# Fitting a nanobody to a DUF4258 protein

Burying a charged side chain costs it its water, so a binder must offer a polar partner in return, while nonpolar surface calls for close packing. This site, on a DUF4258 domain-containing protein from Rhodospirillales, posed both problems. Arg44, Asp65 and Arg69 shared it with Val78, Val92, Met110 and Trp112, across helix, strands and loops.

Target sequence: MPDPIPFRRPVNWQALRASDAERIVRERSEKTENVKLSEHAFDRIEERSIIADDVYDILRTGFIDGEPRADEDAWTVVMTKRMPGTRRAGVVTLIMQQDAAVFVKTVEWMDWTR

Starting nanobody: QVQLVESGGGLVQAGGSLRLSCAASERTSSILMMGWFRQAPGKEREFVAAILWTNGRTDYADSVKGRFTISRDNNKNTISLQMNSLKPEDTAVYYCAASEDLVNPFDEDEYDHWGQGTQVTVSS

Here is the predicted structure of the unmutated complex.
């Protein structure tokens, strides 16, 4: 039998941990073809002046914001990152156990002021 | 669509407390922001408090900071507003609002779903 790959705790998709969700989004989004932007997300990129490259950067190097939230067969995962100029951006994603996609539902600036 | 139902309003003397609740009518796992707005007679509707569902970040209007506390029920799609040290100027109809989007909590135009409102009256 081949030697085992370095140990990693199995992912519990019934109660997805924040650290696992963050890692899954980062790993999947390394492949651009896995990242699927919704029509709404495209509209928000235009409306908020968040360029597409920033979305990929946030997914690949950002941090989970809060906890993943169960949504039927999927999990909603918000990734956030400090951007240049003291701004903070958020990308709302949907991930599933049996699909390598990271579905981007929406994007927004999270450094709200009145 | 999502329907929001407020409860807990009523008549209270100045210095008293009330707790408002807002429940969503359906599974609402897509809701990311919920909050409270209020409208006194003859005035424009104003922001009171909001909570971001994923991380629990809260935002408050300056006029209510330290007196009001918004919270969420991790077991339900329900938020509450604990209102302490109530003043006559807190008299208003209180509206629950929600967005399925990541939005600026202070901007009432960003909220897609609204409750019918519950009256809060603070007597002097």
């Amino acid at each position: 039998m081949p030697d085992p790959i370095p140990f990693r705790r199995p992912v519990n998709w019934q109660a997805l941990r924040a650290s696992d969700a963050e890692r899954i989004v980062r790993e999947r989004s390394e492949k651009t073809e896995n990242v699927k932007l919704s029509e709404h997300a495209f509209d928000r990129i235009e409306e908020r002046s968040i360029i597409a490259d920033d979305v990929y950067d946030i997914l690949r190097t950002g941090f989970i914001d809060g906890e993943p939230r169960a949504d039927e067969d999927a999990w909603t995962v918000v990734m956030t990152k400090r951007m240049p100029g003291t701004r903070r951006a958020g990308v709302v994603t949907l991930i599933m156990q049996q699909d390598a996609a990271v579905f981007v539902k929406t994007v927004e600036w999270m450094d709200w002021t009145r | 669509q999502v329907q929001l139902v407020e409860s807990g309003g009523g008549l209270v003397q100045a210095g008293g407390s009330l707790r408002l609740s807002c429940a969503a009518s359906e599974r609402t796992s897509s809701i990311l922001m919920m909050g409270w707005f209020r409208q006194a007679p003859g005035k424009e509707r104003e922001f009171v408090a909001a909570i971001l569902w994923t991380n629990g970040r809260t935002d408050y209007a300056d006029s209510v900071k330290g007196r009001f506390t918004i919270s969420r029920d991790n077991n339900k799609n329900t938020i509450s507003l604990q209102m302490n040290s109530l003043k006559p100027e807190d008299t208003a109809v209180y509206y629950c609002a929600a967005s399925e989007d990541l939005v600026n909590p202070f901007d009432e135009d960003e909220y897609d779903h609204w409750g019918q409102g519950t009256q809060v009256t603070v007597s002097s």

All structures and changes in binding were computed, and none was checked by experiment. Numbering runs sequentially along each chain rather than by an antibody scheme. Swapped residues belong to the binder, and the partners they touch belong to the target. Each candidate was compared with the working design, the best up to that point.

## Thr28Phe, Ser29Gly and Leu32Tyr

In CDR1, the backbones of Thr28 and Ser29 hydrogen-bonded to target Arg69. Ser29 also bonded to Asp71, and Leu32 packed against Val92. The takeaway was that predicted binding deteriorated.

Tyr32 kept Val92 and added a hydrogen bond to Lys105, but Phe28 and Gly29 only grazed the target. Their lost bonds may have outweighed the new one.

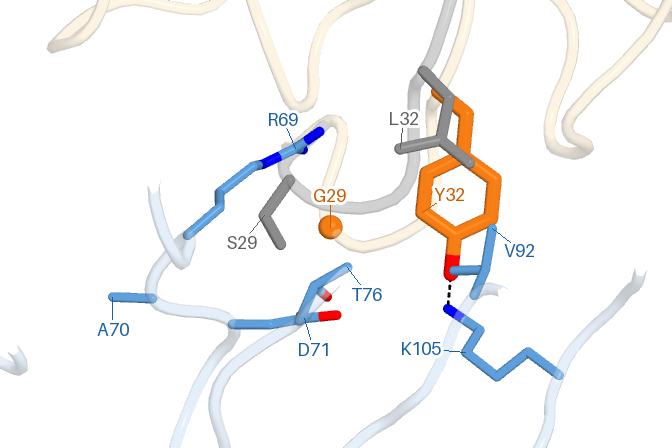
Leu32Tyr and Ser29Gly near target Arg69, Asp71, Val92 and Lys105, with old side chains gray, new ones orange and target residues blue. Each close-up shows one of several predicted models, with close polar atoms joined by dashes; the discussion ignores those that don't recur across predictions.

## Ser29Trp, Leu52Val and Arg57Phe

Ser29 bonded to target Arg69 and Asp71. In CDR2, Leu52 skimmed Asp65 and Met110, while Arg57 bonded to the Met110 backbone and lay against Trp112. Modelled against the target, this candidate showed a loss in affinity.

Trp29 found Asp71 and Lys105, and Val52 met Trp112, but Phe57 made no lasting contact. Phenylalanine cannot donate arginine's hydrogen bond, which plausibly contributed.

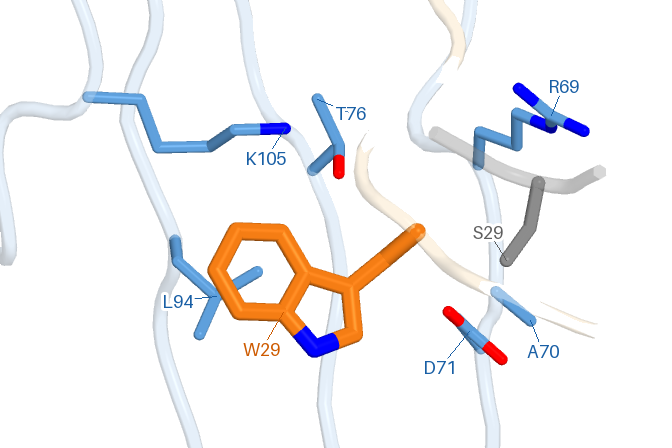
Ser29Trp beside target Arg69, Asp71 and Lys105.

## Leu52Phe, Thr54Arg and Asn55Asp

Leu52 was marginal, Thr54 made a backbone-to-backbone hydrogen bond with target Glu67, and Asn55 bonded to and packed against Asp65. Carrying these swaps, the binder was predicted to bind far worse than the working design.

No reliable bound structure emerged, so there were no contacts to read. Repulsion between the new Asp55 and target Asp65 was one possible cause.

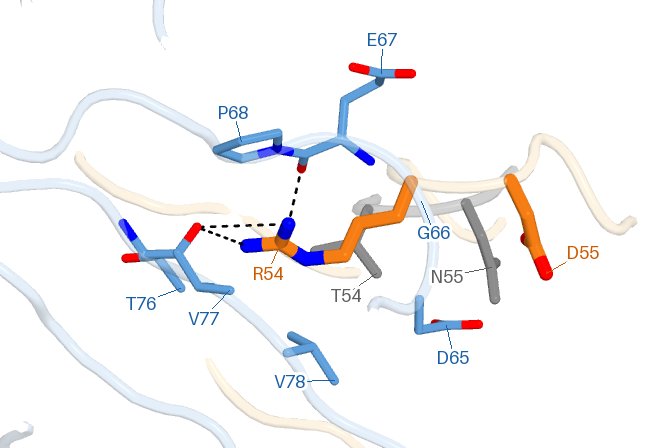
Thr54Arg and Asn55Asp near target Asp65, Glu67 and Val78.

## Thr54Phe, Glu100Asp and Asp107Glu

Thr54 offered its backbone bond to target Glu67, while Glu100 and Asp107 in CDR3 had no stable partners. This combination was predicted to improve binding greatly, and it became the working design.

Phe54 kept the bond and laid its ring against Asp65, Val78 and Met110. Asp100 and Glu107 stayed unengaged, so the new packing was the likeliest explanation, though it was not isolated here. Binder Leu52 also reached Trp112, while binder Glu110 lost its salt bridges to Arg44 and Arg48.

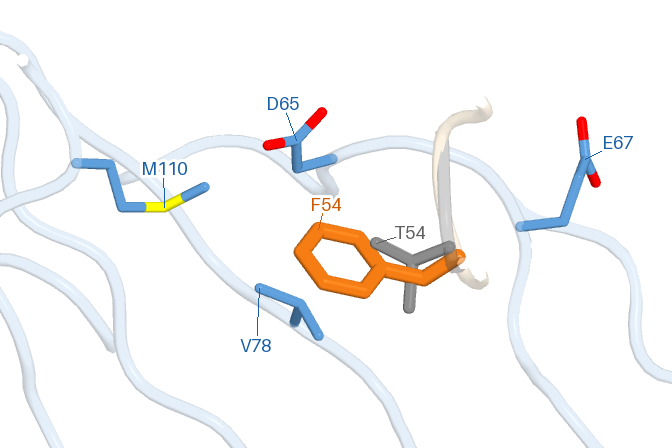
Thr54Phe among target Asp65, Glu67, Val78 and Met110.

## Thr28Ala and Leu102Phe

Thr28 bonded to target Arg69 through its backbone. Leu102 did likewise to Arg44 and nestled among Gly90, Val92, Glu108, Met110 and Trp112. The swaps rendered the binder far less potent in the prediction.

Both new residues kept the same partners, so the contacts did not explain the drop. A rigid ring may have fitted poorly where leucine sat.

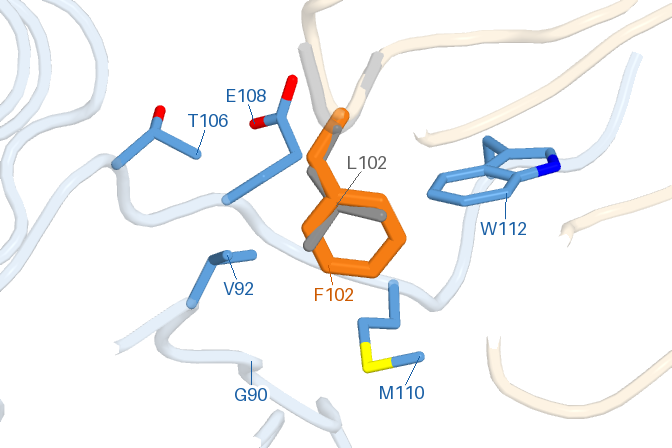
Leu102Phe among target Gly90, Val92, Glu108, Met110 and Trp112.

## Phe54Val

Phe54 covered target Asp65, Val78 and Met110 and bonded to the Glu67 backbone. The binder with valine was a much weaker predicted hit.

Val54 touched Thr76 and Val78 but gave up Asp65, Met110 and the backbone bond. This lone swap suggested that hydrophobicity was not enough, and that the ring's reach mattered.

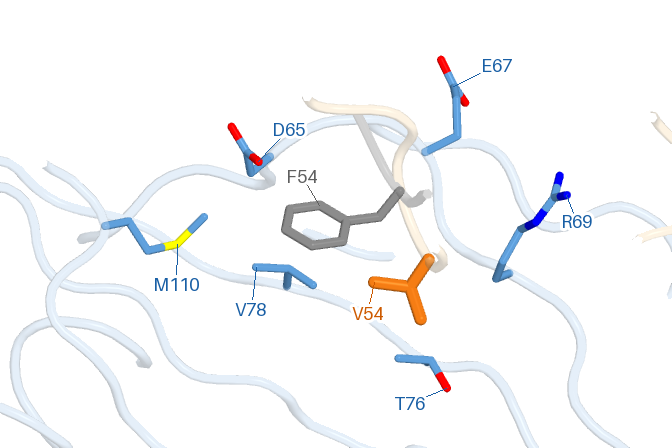
Phe54Val near target Asp65, Glu67, Thr76, Val78 and Met110.

## Trp53Met

Trp53 rested against target Arg69. Here the takeaway was that predicted binding improved, and the swap was carried forward.

Met53 hardly touched Arg69. Binder Ser29, however, traded its Asp71 bond for one to Thr76 and packed against Arg69. Removing the bulky indole may have let the neighboring loop settle differently.

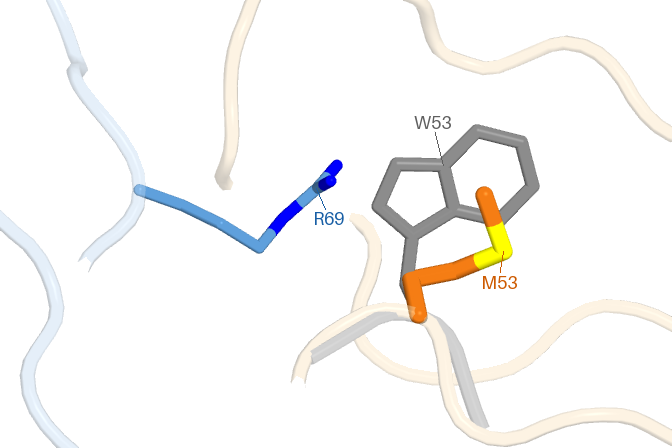
Trp53Met beside target Arg69.

## Val103Ile and Asn104Leu

Val103 brushed target Arg44, Glu108 and Trp112, and Asn104 packed against Trp112. This candidate showed a computed gain in affinity, and both swaps joined the working design.

Ile103 stayed peripheral, while Leu104 gave Trp112 a nonpolar neighbor that probably suited the indole better than an amide. Binder Met33 and Asp59 also met Trp112, and Asp59 formed a salt bridge with Arg114. In exchange, Phe54 left Met110 and Leu102 left Trp112.

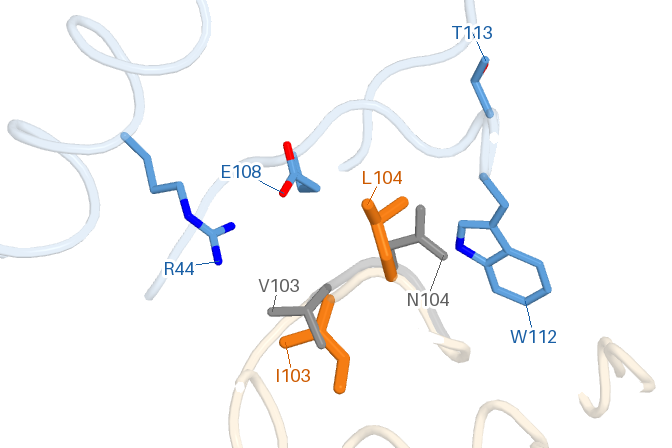
Asn104Leu and Val103Ile near target Arg44, Glu108 and Trp112.

## Ile103Val and Pro105Tyr

Ile103 lightly touched target Trp112, and Pro105 packed against it. Carrying this pair, the binder was expected to bind far worse.

Val103 remained marginal and Tyr105 still met Trp112, but binder Arg57 lost that ring and Leu102 lost Gly90 and Thr106. Proline restricts the backbone, so its removal may have unsettled CDR3.

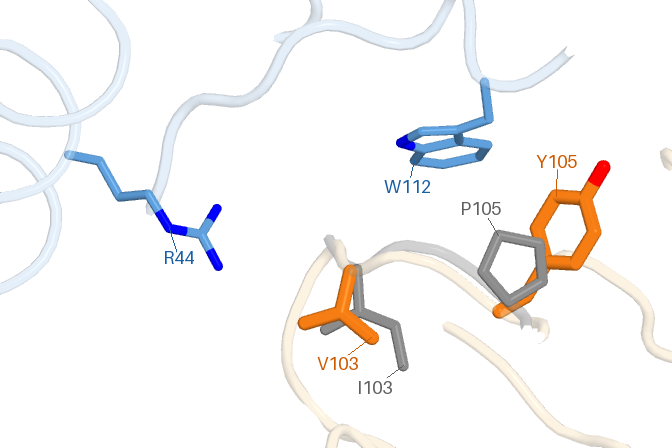
Pro105Tyr and Ile103Val near target Arg44 and Trp112.

## Ser29Gly and Pro105Ala

Ser29 by now only grazed target Asp71, while Pro105 lay on Trp112. These swaps tended to worsen modelled binding.

Gly29 made backbone bonds to Ala70 and Thr76, and Ala105 kept Trp112. However, binder Ile31, Arg57 and Asp59 lost their polar links, and binder Arg72 approached the like-charged target Arg69. Added flexibility in both loops could have shifted the fit.

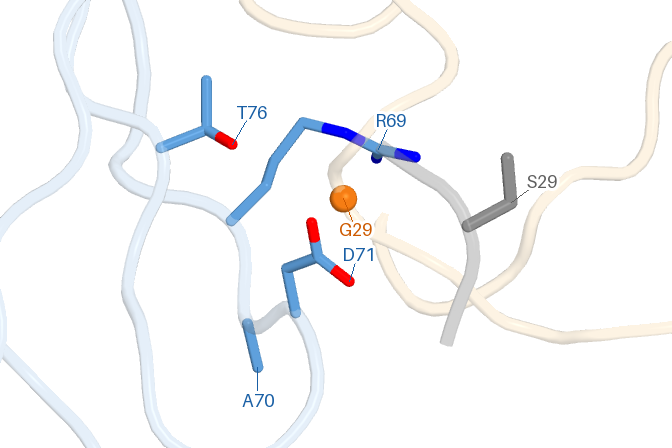
Ser29Gly near target Arg69, Ala70, Asp71 and Thr76, with the old binder overlaid on the new pose.

## Leu52Phe, Phe54Leu and Leu104Ile

Leu52 and Leu104 flanked target Trp112, and Phe54 engaged Asp65, Glu67 and Val78. The changes left the binder far less potent, by computation.

Phe52 kept Trp112, but Ile104 lost it. Leu54 touched Arg69 and Val78 and, like valine, missed Asp65 and the Glu67 bond. Side-chain shape probably mattered, since every replacement was still hydrophobic.

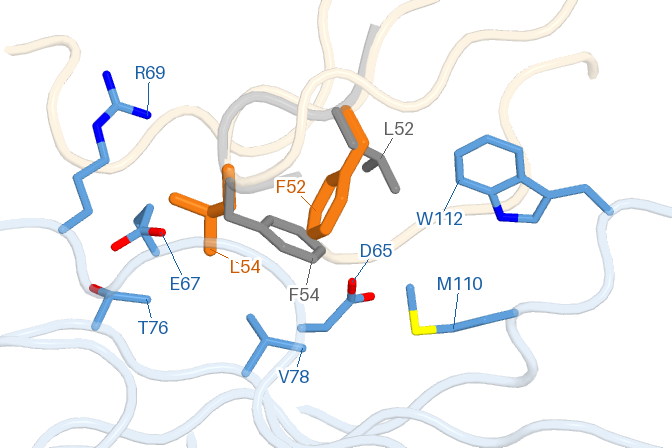
Phe54Leu and Leu52Phe near target Asp65, Glu67, Arg69, Val78 and Trp112.

## Ser29Thr and Asn55Gly

Ser29 skimmed target Asp71, and Asn55 bonded to and packed against Asp65. The resulting binder was a much weaker predicted hit.

Thr29 gained a bond to the Ala70 backbone, but Gly55 scarcely reached Asp65. Binder Phe54 lost Asp65 and Glu67, and Arg57 lost its Met110 bond, suggesting that Asn55 had helped position CDR2.

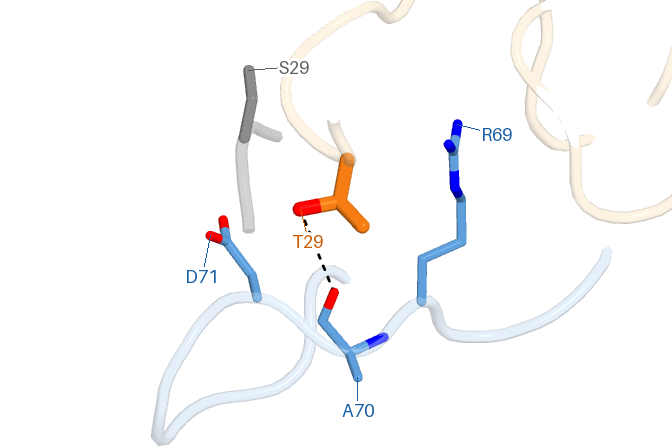
Ser29Thr beside target Arg69, Ala70 and Asp71.

## Leu32Phe, Met53Gln and Leu104Asn

Leu32 packed against target Val92, Met53 brushed Arg69, and Leu104 lay on Trp112. The takeaway was a sharp deterioration in predicted binding.

Phe32 added Thr76, while Gln53 and Asn104 kept their predecessors' partners. Binder Asp59 lost Trp112 and Arg114, and framework Asn77 lost its bond to Arg69. These indirect losses may have contributed.

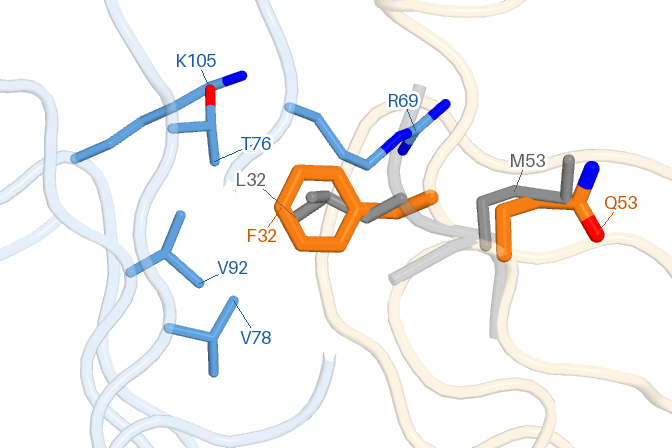
Leu32Phe and Met53Gln near target Arg69, Thr76 and Val92.

## Ser30Asp and Ile103Met

Ser30 sat loosely by target Asp71 and Lys105, and Ile103 by Trp112. Against the target, this candidate showed a computed loss in affinity.

Met103 stayed peripheral, whereas Asp30 brought negative charge close to Asp71. Repulsion was a plausible cause, and neighboring binder Ile31 lost its bond to Arg69.

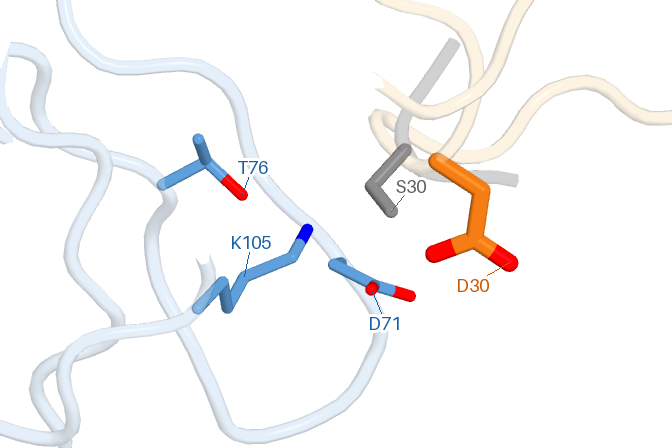
Ser30Asp near target Asp71, Thr76 and Lys105.

## Leu104Asn

Leu104 packed against target Trp112. Carrying asparagine there, the binder was predicted to bind worse than the working design.

Asn104 still touched the ring, but binder Asp59 again lost Trp112 and Arg114. This isolated reversal supported crediting leucine with at least part of the earlier predicted gain.

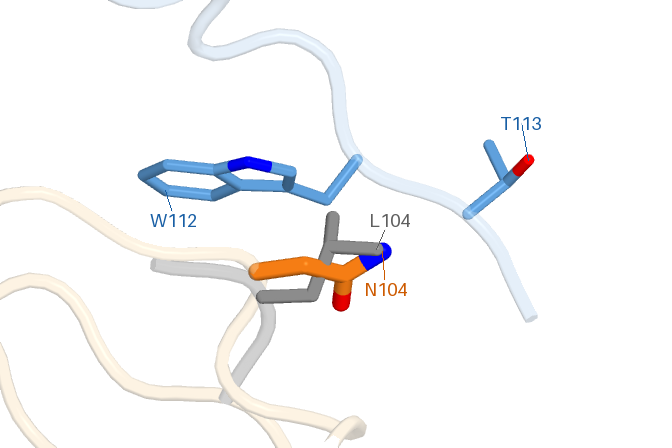
Leu104Asn beside target Trp112 and Thr113.

## Leu52Pro, Arg57Lys and Asp100Tyr

Leu52 and Arg57 packed against target Trp112, Arg57 also bonded to the Met110 backbone, and Asp100 had no steady partner. This set was predicted to worsen binding greatly.

None of the new residues held a contact, and binder Asp59 slipped off Trp112. Lysine kept the charge without arginine's flat guanidinium group, and proline may have distorted CDR2.

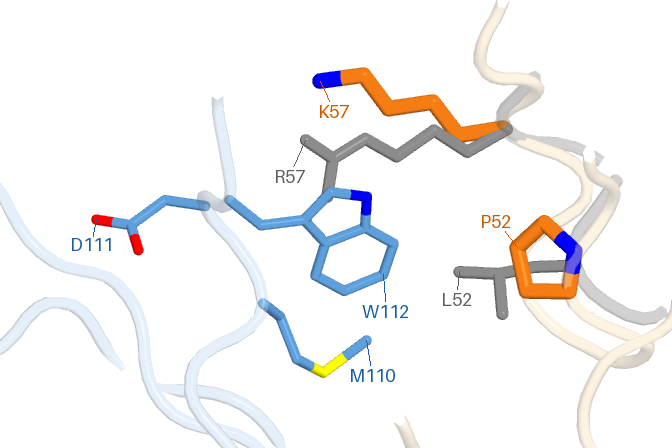
Arg57Lys and Leu52Pro near target Met110, Asp111 and Trp112.

## The resulting design

The best design carried Trp53Met, Thr54Phe, Glu100Asp, Val103Ile, Asn104Leu and Asp107Glu. It was predicted to bind far better than the start, with a confidently modelled interface.

Final sequence: QVQLVESGGGLVQAGGSLRLSCAASERTSSILMMGWFRQAPGKEREFVAAILMFNGRTDYADSVKGRFTISRDNNKNTISLQMNSLKPEDTAVYYCAASDDLILPFEEDEYDHWGQGTQVTVSS

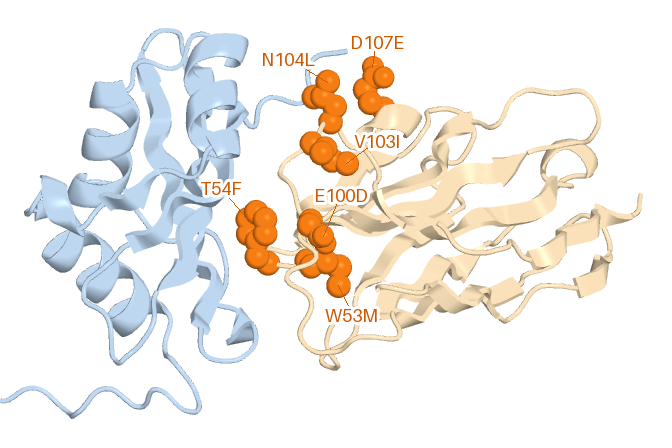
The final complex, with the target pale blue, the binder pale orange and side chains that differ from the start as orange spheres.

## What this target wants from a binder

The predictions favored phenylalanine at binder position 54, covering target Asp65 and Val78 while its backbone bonded to Glu67. They also favored leucine at 104 and methionine over tryptophan at 53. Target Trp112 was the hub, surrounded by binder Met33, Leu52, Arg57, Asp59, Leu104, Pro105 and Phe106, while Leu102 filled the neighboring patch around Val92 and Met110.

Polar binder residues completed the fit: Asn55 with target Asp65, Arg57 with the Met110 backbone, Asp59 with Arg114, and Asn77 and the Ile31 backbone with Arg69. Binder Asp101, never swapped, engaged His40, Arg44 and Thr106.

The predictions disfavored valine or leucine at 54. More tentatively, because those swaps came in groups, they argued against acids facing target Asp65 or Asp71, a ring at 102, and replacing binder Asn55, Arg57 or Pro105.